# Minibinder changes against a DUF5659 domain-containing protein

The target is a bacterial DUF5659 domain-containing protein.

Target sequence: MSNKKYAYNYDIEECNQLFKRGVFPIGCGKHNKTGNVFLVFCVSSRYLKVLNDIRFINSQGAENNRTPR

Starting minibinder: GEESEEDRAFIRQLRRILRRARENKRYFIRRKRASGEEFDEEDEEAIRAGRKFLRRMERFLRRGNLYFTAEALAEFEED

Predicted starting complex, target first:
């Protein structure tokens, strides 16, 4: 029954890393309760692949105490 | 009030996000060209999507015509 899937990403630093790799959102929103901004991405194979790469690098960076840029 | 303050904070944060998205799109293009890599079909789609996103969000900031935010907020509260 689900034809389109959307991801709501609240981690703006992660979103900036997505931007650097050519992955961009389709829109944005504000959480009614917290006021936090989130970006809306189409869940595609590219989105998932790039996101997994970023999270893998971030987990290694935390272990190595190294931040990108 | 506080609602006005929250709206201003949201717009401020959104402007910041858009500026970084624009800079990072240019960075992505520049790095690919500098490395000598060719843009494949996925790269071209990504650039088009980034341009479309930036264009739509800039219109929102100027005219308040955000085509999907209210519905996204409702879906978000449920999920």
């Amino acid at each position: 029954m689900s034809n389109k899937k959307y991801a709501y990403n609240y981690d703006i630093e992660e979103c900036n890393q997505l931007f650097k790799r050519g992955v961009f959102p389709i829109g944005c929103g504000k959480h009614n309760k917290t006021g936090n901004v989130f970006l809306v991405f189409c869940v595609s194979s590219r989105y998932l692949k790039v996101l997994n790469d970023i999270r893998f690098i971030n987990s290694q960076g935390a272990e190595n105490n190294r931040t990108p840029r | 009030g506080e609602e006005s303050e929250e709206d201003r904070a949201f717009i401020r944060q959104l402007r910041r996000i858009l500026r970084r998205a624009r800079e990072n799109k240019r960075y992505f293009i520049r790095r690919k060209r500098a490395s000598g890599e060719e843009f494949d079909e996925e790269d071209e789609e990504a650039i088009r999507a980034g341009r479309k996103f930036l264009r739509r969000m800039e219109r929102f900031l100027r005219r308040g015509n955000l085509y999907f935010t209210a519905e996204a907020l409702a879906e978000f509260e449920e999920d």

Structures and binding changes alike are computational predictions, not laboratory measurements.

## Candidate 1

Against the target, p.Lys25Asp + p.Tyr27Phe + p.Phe53Leu + p.Ala72Met makes for a worse predicted binder. In the running best, binder Lys25 rests on target Phe24, and binder Phe53 covers target Pro25 and Gly27. Shorter side chains may leave these surfaces exposed, but the candidate has no reliable pose to confirm this.

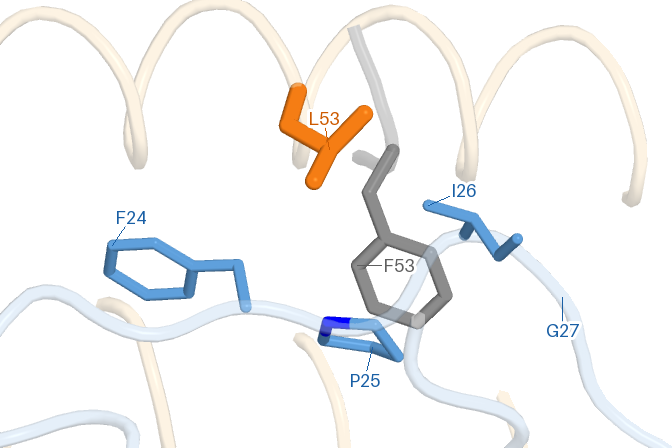
Binder p.Phe53Leu near target Phe24, Pro25, Ile26 and Gly27, with the old side chain gray, the new one orange and target residues blue. These views use one predicted model apiece and draw its polar contacts as dashes; a bond that most other predictions lack is treated as absent in the text.

## Candidate 2

In the model, p.Arg20Phe + p.Ala46Ser + p.Ala72Asn + p.Phe76Gly likely disfavors complex formation. The binder gives up the arginine that pairs with target Glu13 and the ring that touches target Tyr8, and turns polar beside target Gly22. With its placement uncertain, no single cause emerges.

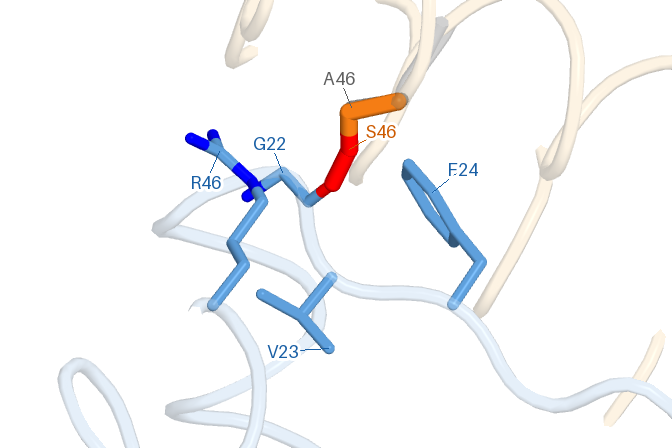
Binder p.Ala46Ser near target Gly22, Phe24 and Arg46.

## Candidate 3

Predicted affinity following p.Ala21Tyr + p.Gly50Val + p.Phe53Tyr turns out lower. Binder Ala21 originally meets target Phe19, and binder Gly50 grazes target Phe24. All three replacements add bulk, so crowding is plausible, though the pose is unresolved.

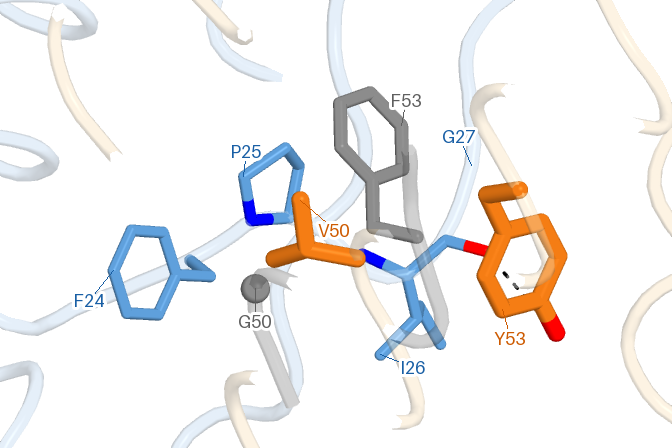
Binder p.Phe53Tyr + p.Gly50Val near target Phe24, Pro25 and Gly27.

## Candidate 4

It seems that p.Gln13Asn + p.Ala46Tyr + p.Tyr67Arg, when placed in the running best, is unfavorable to predicted binding. No dependable pose results. Asparagine may fall short of target Val37, which binder Gln13 reaches, and tyrosine may not fit where binder Ala46 meets target Gly22.

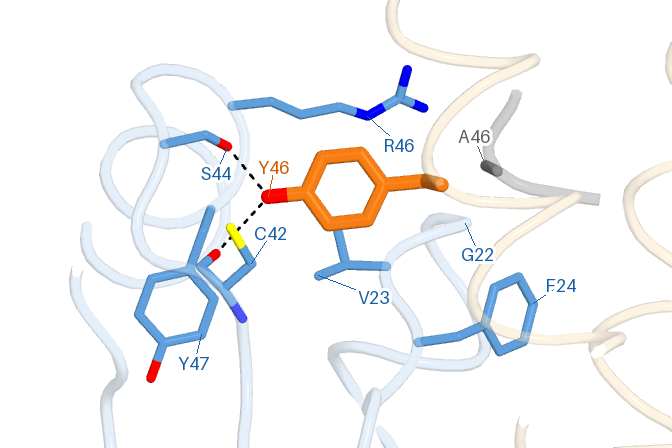
Binder p.Ala46Tyr near target Gly22, Phe24 and Arg46.

## Candidate 5

With p.Phe28Leu + p.Ala49Ile + p.Glu77Tyr introduced, computed affinity falls. Of the original residues, only binder Phe28 makes firm contact, lying across target Lys20, Arg21 and Gly22. Leucine may cover that stretch less well, although the new contacts cannot be established.

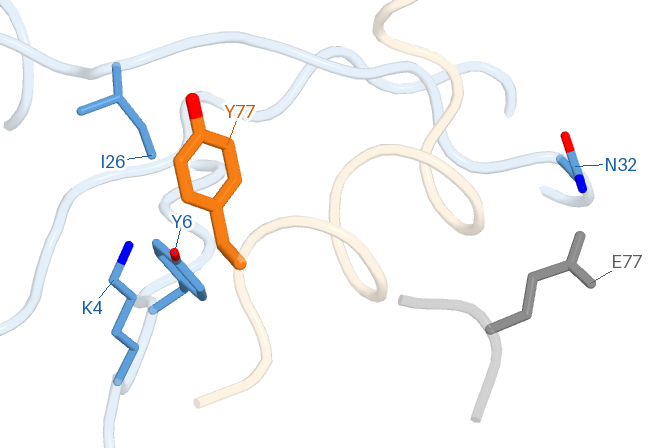
Binder p.Glu77Tyr, overlaid on the earlier pose, near target Lys4, Tyr6 and Ile26.

## Candidate 6

Status of p.Gly50Ile + p.Phe68Thr + p.Phe76Ile + p.Glu77Tyr: predicted affinity diminished versus the running best. The binder loses the rings that brush target Cys28 and rest on target Tyr8, and again gains bulk near target Phe24. Either could explain why it finds no clear position.

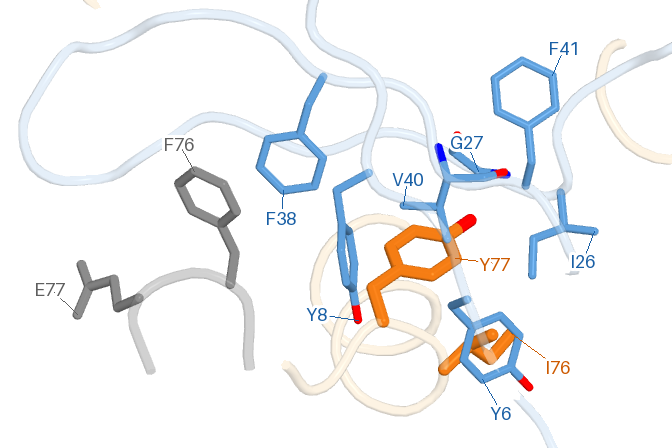
Binder p.Glu77Tyr + p.Phe76Ile, overlaid on the earlier pose, near target Tyr6, Tyr8 and Ile26.

## Candidate 7

Against the target, p.Arg20Ser + p.Asn24Pro + p.Ala72Ser + p.Glu77Gln makes for weaker modelled binding. Binder Asn24 sits in the first helix, against target Phe19 and Lys20. Proline cannot donate a backbone hydrogen bond and may distort that helix, though the pose is too uncertain to tell.

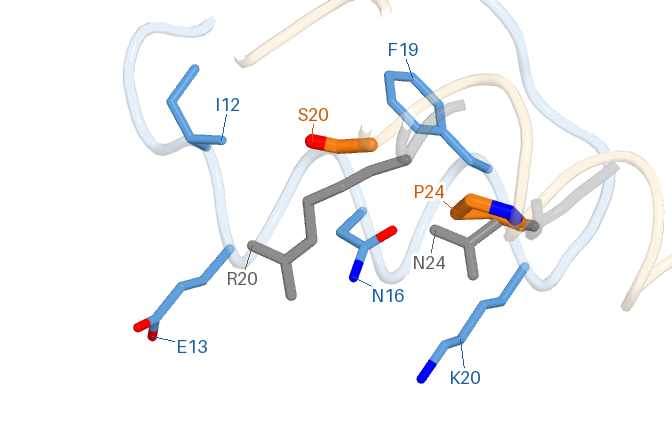
Binder p.Asn24Pro + p.Arg20Ser near target Glu13, Asn16, Phe19 and Lys20.

## Candidate 8

By prediction, p.Asn24Ala + p.Phe28Tyr + p.Glu75Gln likely disfavors complex formation, and the complex is poorly defined. Alanine offers target Phe19 and Lys20 less surface than binder Asn24 does, while the hydroxyl on binder Tyr28 may lack a partner near target Arg21 and Gly22.

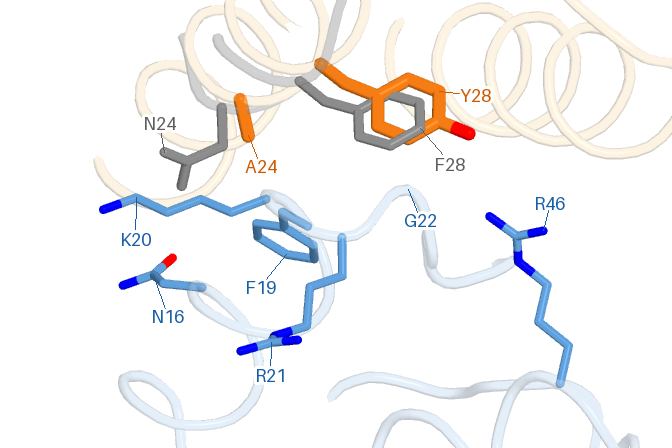
Binder p.Phe28Tyr + p.Asn24Ala near target Phe19, Lys20, Arg21 and Gly22.

## Candidate 9

Computed affinity following p.Ile17Arg + p.Arg20Phe + p.Tyr27Phe turns out lower. Binder Ile17 occupies a nonpolar patch formed by target Ile12, Phe19 and Leu39. Burying a charge there is probably costly, although no trustworthy pose supports the inference.

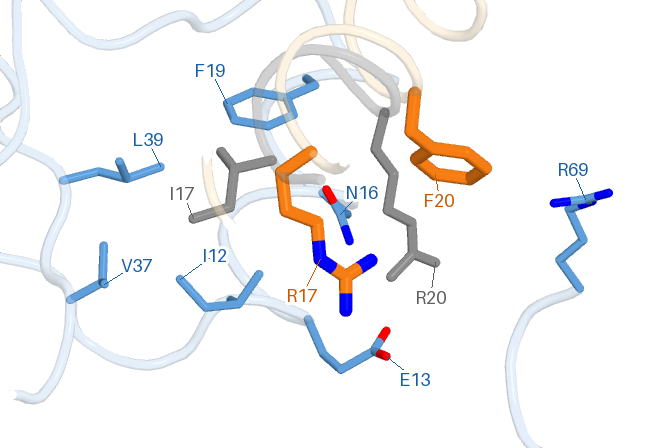
Binder p.Ile17Arg + p.Arg20Phe, overlaid on the earlier pose, near target Ile12, Asn16, Phe19 and Leu39.

## Candidate 10

It seems that p.Gln13Leu + p.Leu14Ile + p.Asn24Met, when placed in the running best, is unfavorable to modelled binding. The binder loses polar amides beside target Val37 and Lys20, and reshapes the residue touching target Cys28. Extra hydrophobicity here yields no settled pose.

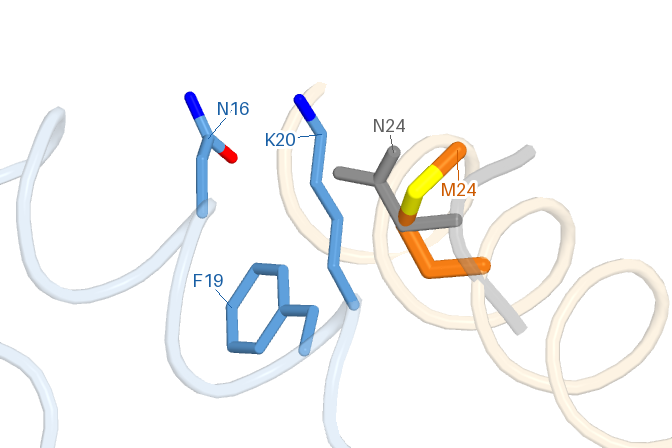
Binder p.Asn24Met near target Asn16, Phe19 and Lys20.

## Candidate 11

With p.Ala21Ile + p.Asn24Met + p.Ala46Leu + p.Phe76Leu introduced, predicted affinity falls. The binder's two alanines face target Phe19 and Gly22, where isoleucine and leucine may be too large, and the ring on target Tyr8 is also lost. The new arrangement remains undetermined.

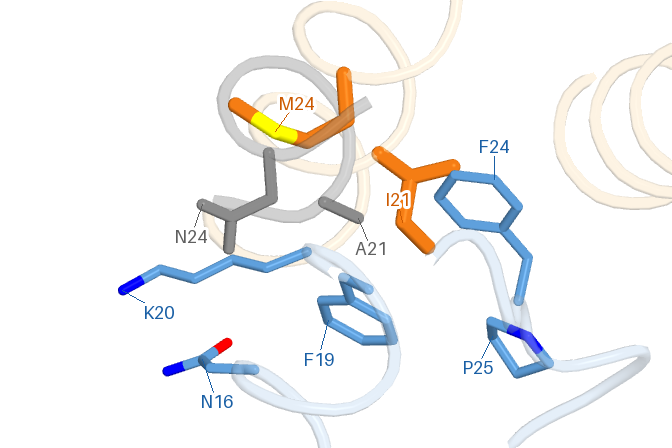
Binder p.Asn24Met + p.Ala21Ile near target Phe19, Lys20 and Phe24.

## Candidate 12

Status of p.Ala21Ser + p.Asn24Lys + p.Asp43Tyr + p.Leu73Ile: computed affinity diminished versus the running best, with no credible pose. The binder gains a positive charge beside target Lys20 and loses a negative one near target Arg46, both plausibly unfavorable. Isoleucine may also alter the fit of binder Leu73's site against target Phe38.

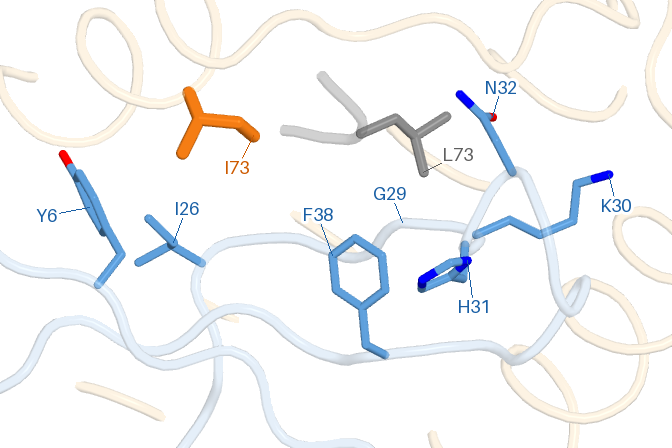
Binder p.Leu73Ile, overlaid on the earlier pose, near target Tyr6, Ile26 and Phe38.

## Candidate 13

Against the target, p.Arg20Gln + p.Ala21Glu + p.Tyr67Glu makes for a poorer predicted binder. Its placement is unclear, but the carboxylate replacing binder Ala21 would face the nonpolar ring of target Phe19. Glutamine also cannot form a salt bridge with target Glu13.

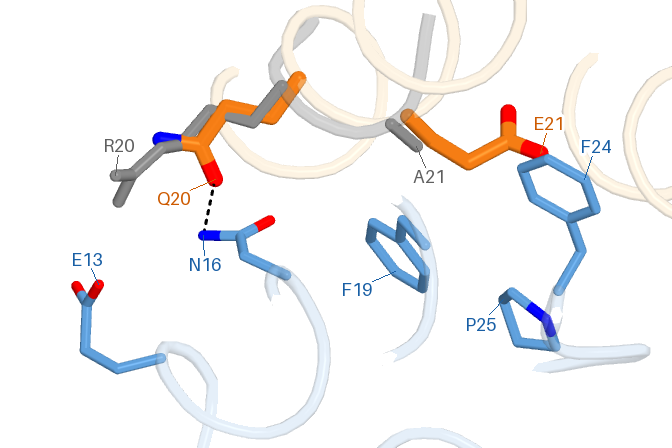
Binder p.Ala21Glu + p.Arg20Gln near target Glu13, Asn16 and Phe19.

## Candidate 14

As modelled, p.Phe10Lys + p.Gln13His + p.Leu14Met + p.Glu77Gln likely disfavors complex formation. Binder Phe10 lies over target Gly29, Lys30 and Val37, so lysine removes a flat surface and may repel that target lysine. No firm pose emerges, and the starting design remains the running best.

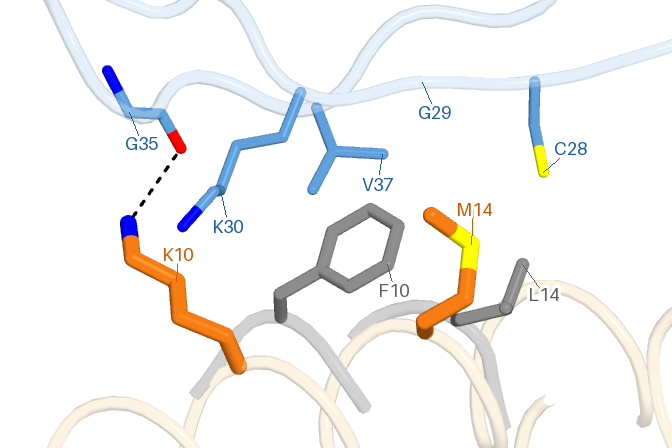
Binder p.Phe10Lys + p.Leu14Met near target Cys28, Gly29, Lys30 and Val37.

## Candidate 15

Predicted affinity following p.Asn24Asp + p.Tyr67Pro + p.Ala70Asp + p.Glu75Gly turns out higher. Binder Asp24 keeps asparagine's contacts with target Phe19 and Lys20, and its charge may suit the lysine. Binder Asp70 skims target Asn32, while Pro67 and Gly75 in the binder's loop make no lasting contact.

Elsewhere, binder Glu6, Ile17 and Phe76 gain packing against target Lys30, Val37 and Gly27, respectively. No change can be credited alone, and all four are carried forward.

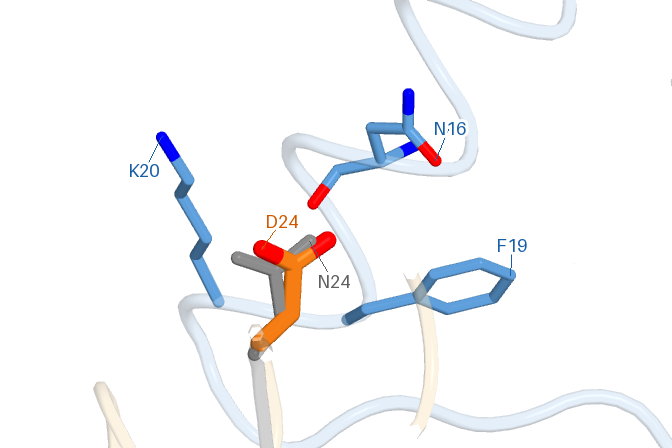
Binder p.Asn24Asp near target Asn16, Phe19 and Lys20.

## Candidate 16

It seems that p.Ile17Val + p.Ala46Gly + p.Glu77Asp, when placed in the running best, is favorable to predicted binding. Binder Val17 stays on target Ile12 and Phe19, exchanging target Val37 for Leu39. Binder Gly46 only grazes target Gly22 and Phe24, whereas binder Asp77 firms up a faint contact with target Tyr6. Smaller side chains may let the surfaces settle together, and all three are kept.

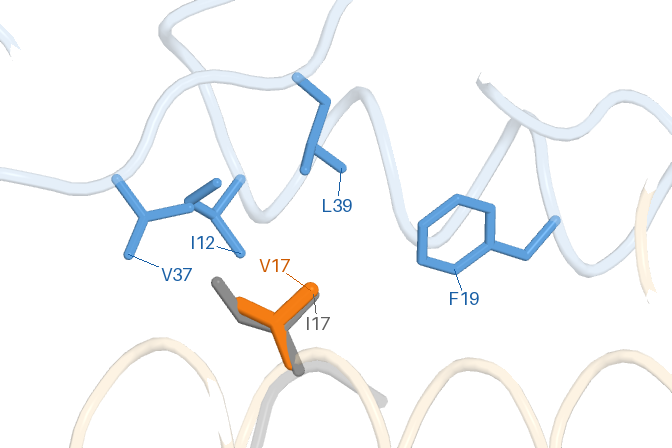
Binder p.Ile17Val near target Ile12, Phe19, Val37 and Leu39.

## Candidate 17

With p.Arg20Ser + p.Ala21Val + p.Ala49His + p.Ala74Leu introduced, computed affinity rises. Binder Ser20 touches target Phe19, where arginine touches Asn16, and binder Val21 extends alanine's contact from target Phe19 to Phe24 and Pro25. Binder His49 replaces a glancing contact with packing on target Ile26 and Cys42. Binder position 74, previously without a steady partner, now rests on target Cys28 and forms a backbone-to-backbone hydrogen bond with it.

Binder Gln13 gains a hydrogen bond to target Asn36, and binder Asp24 and Asp40 gain salt bridges with target Lys20 and Arg46, respectively. Binder Leu14 leaves target Cys28, and binder Phe28 leaves target Lys20. All four changes are carried forward, including the serine that also appears in candidate 7, a reminder that a combination's outcome is no verdict on each member.

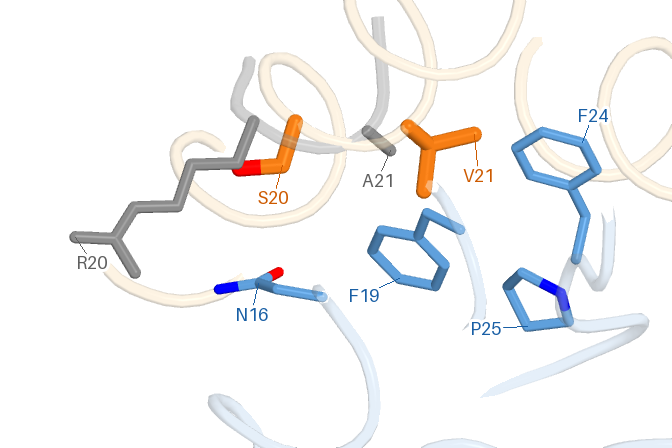
Binder p.Ala21Val + p.Arg20Ser near target Asn16, Phe19, Phe24 and Pro25.

## Candidate 18

Status of p.Phe10Met + p.Arg31Glu + p.Gly50Asp + p.Leu74Ile: predicted affinity greatly diminished versus the running best. The binder loses its ring over target Gly29, Lys30 and Val37, and places a charge near target Phe24 and Pro25. Isoleucine's branching may also disturb the backbone pairing with target Cys28. Without a reliable pose, these causes remain conjecture.

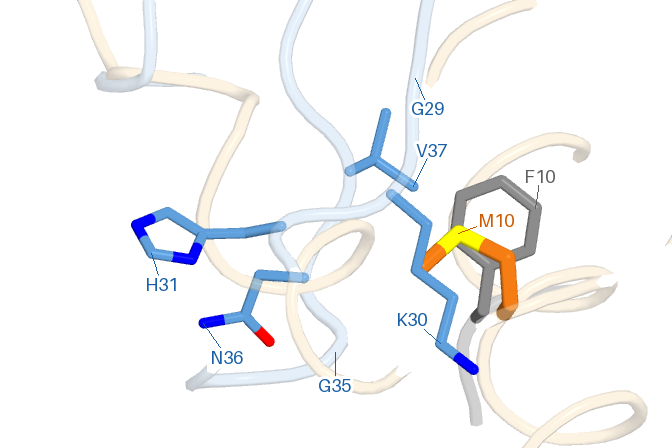
Binder p.Phe10Met, overlaid on the earlier pose, near target Gly29, Lys30 and Val37.

## Candidate 19

Against the target, p.Glu42Leu + p.His49Trp + p.Phe53His + p.Met57Val makes for a far worse predicted binder, with no well-defined pose. Leucine cannot replace binder Glu42's salt bridge with target Arg46 or its hydrogen bond to target Ser45. Tryptophan may crowd target Ile26 and Cys42, while histidine and valine probably cover target Pro25, Gly27 and Cys28 less well than binder Phe53 and Met57.

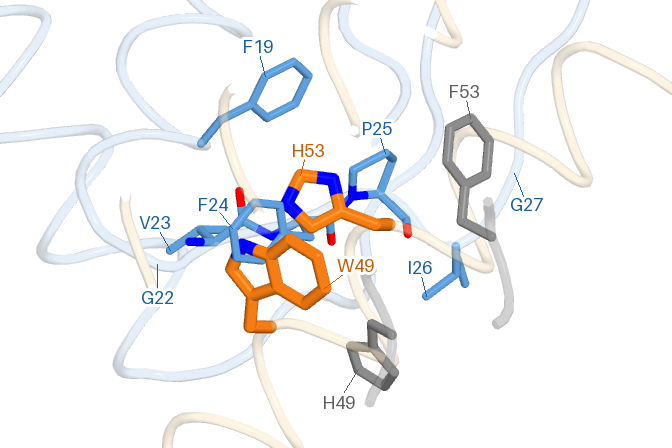
Binder p.His49Trp + p.Phe53His, overlaid on the earlier pose, near target Phe24, Pro25, Ile26 and Gly27.

## Overall best design

Candidate 17, which includes the changes of candidates 15 and 16, is the overall best. It is predicted to bind far better than the starting design, with a confidently modelled interface.

Final sequence: GEESEEDRAFIRQLRRVLRSVREDKRYFIRRKRASGEEFDEEDEEGIRHGRKFLRRMERFLRRGNLPFTDEALLGFDED

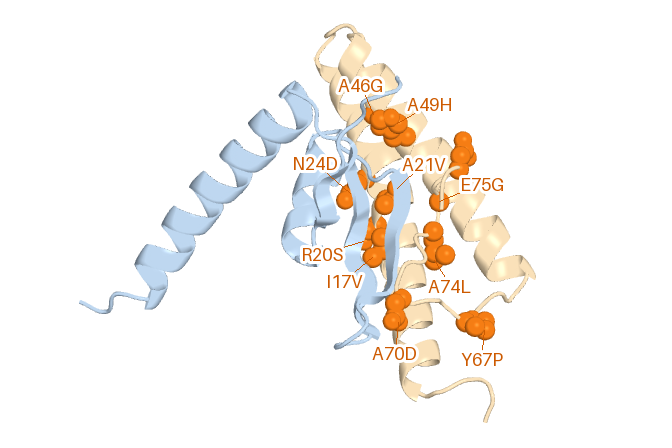
The final complex, with the target pale blue, the binder pale orange and side chains that differ from the start as orange spheres.

## What the target wants from a binder

Because changes always come in groups, these preferences are inferred. The predictions favor compact residues around target Phe19: binder Val17, Ser20 and Val21. They favor broad nonpolar cover from target Pro25 to Lys30, supplied by binder Phe10, Phe53, Met57 and Leu74, the last also pairing with the target backbone. Binder His49 and Phe76 meet target Ile26, and binder Phe28 covers target Arg21 and Gly22.

Around this core, the predictions favor acids facing the target's basic residues: binder Asp7 at Lys30, Asp24 at Lys20, and Asp40, Glu42 and Asp43 at Arg46. Binder Gln13 adds hydrogen bonds to target Asn36 and the Val37 backbone.

The predictions argue against charges at binder positions 17 and 21, bulk at 46 and 50, proline or lysine at 24, and replacing the phenylalanines at 10, 28, 53 and 76.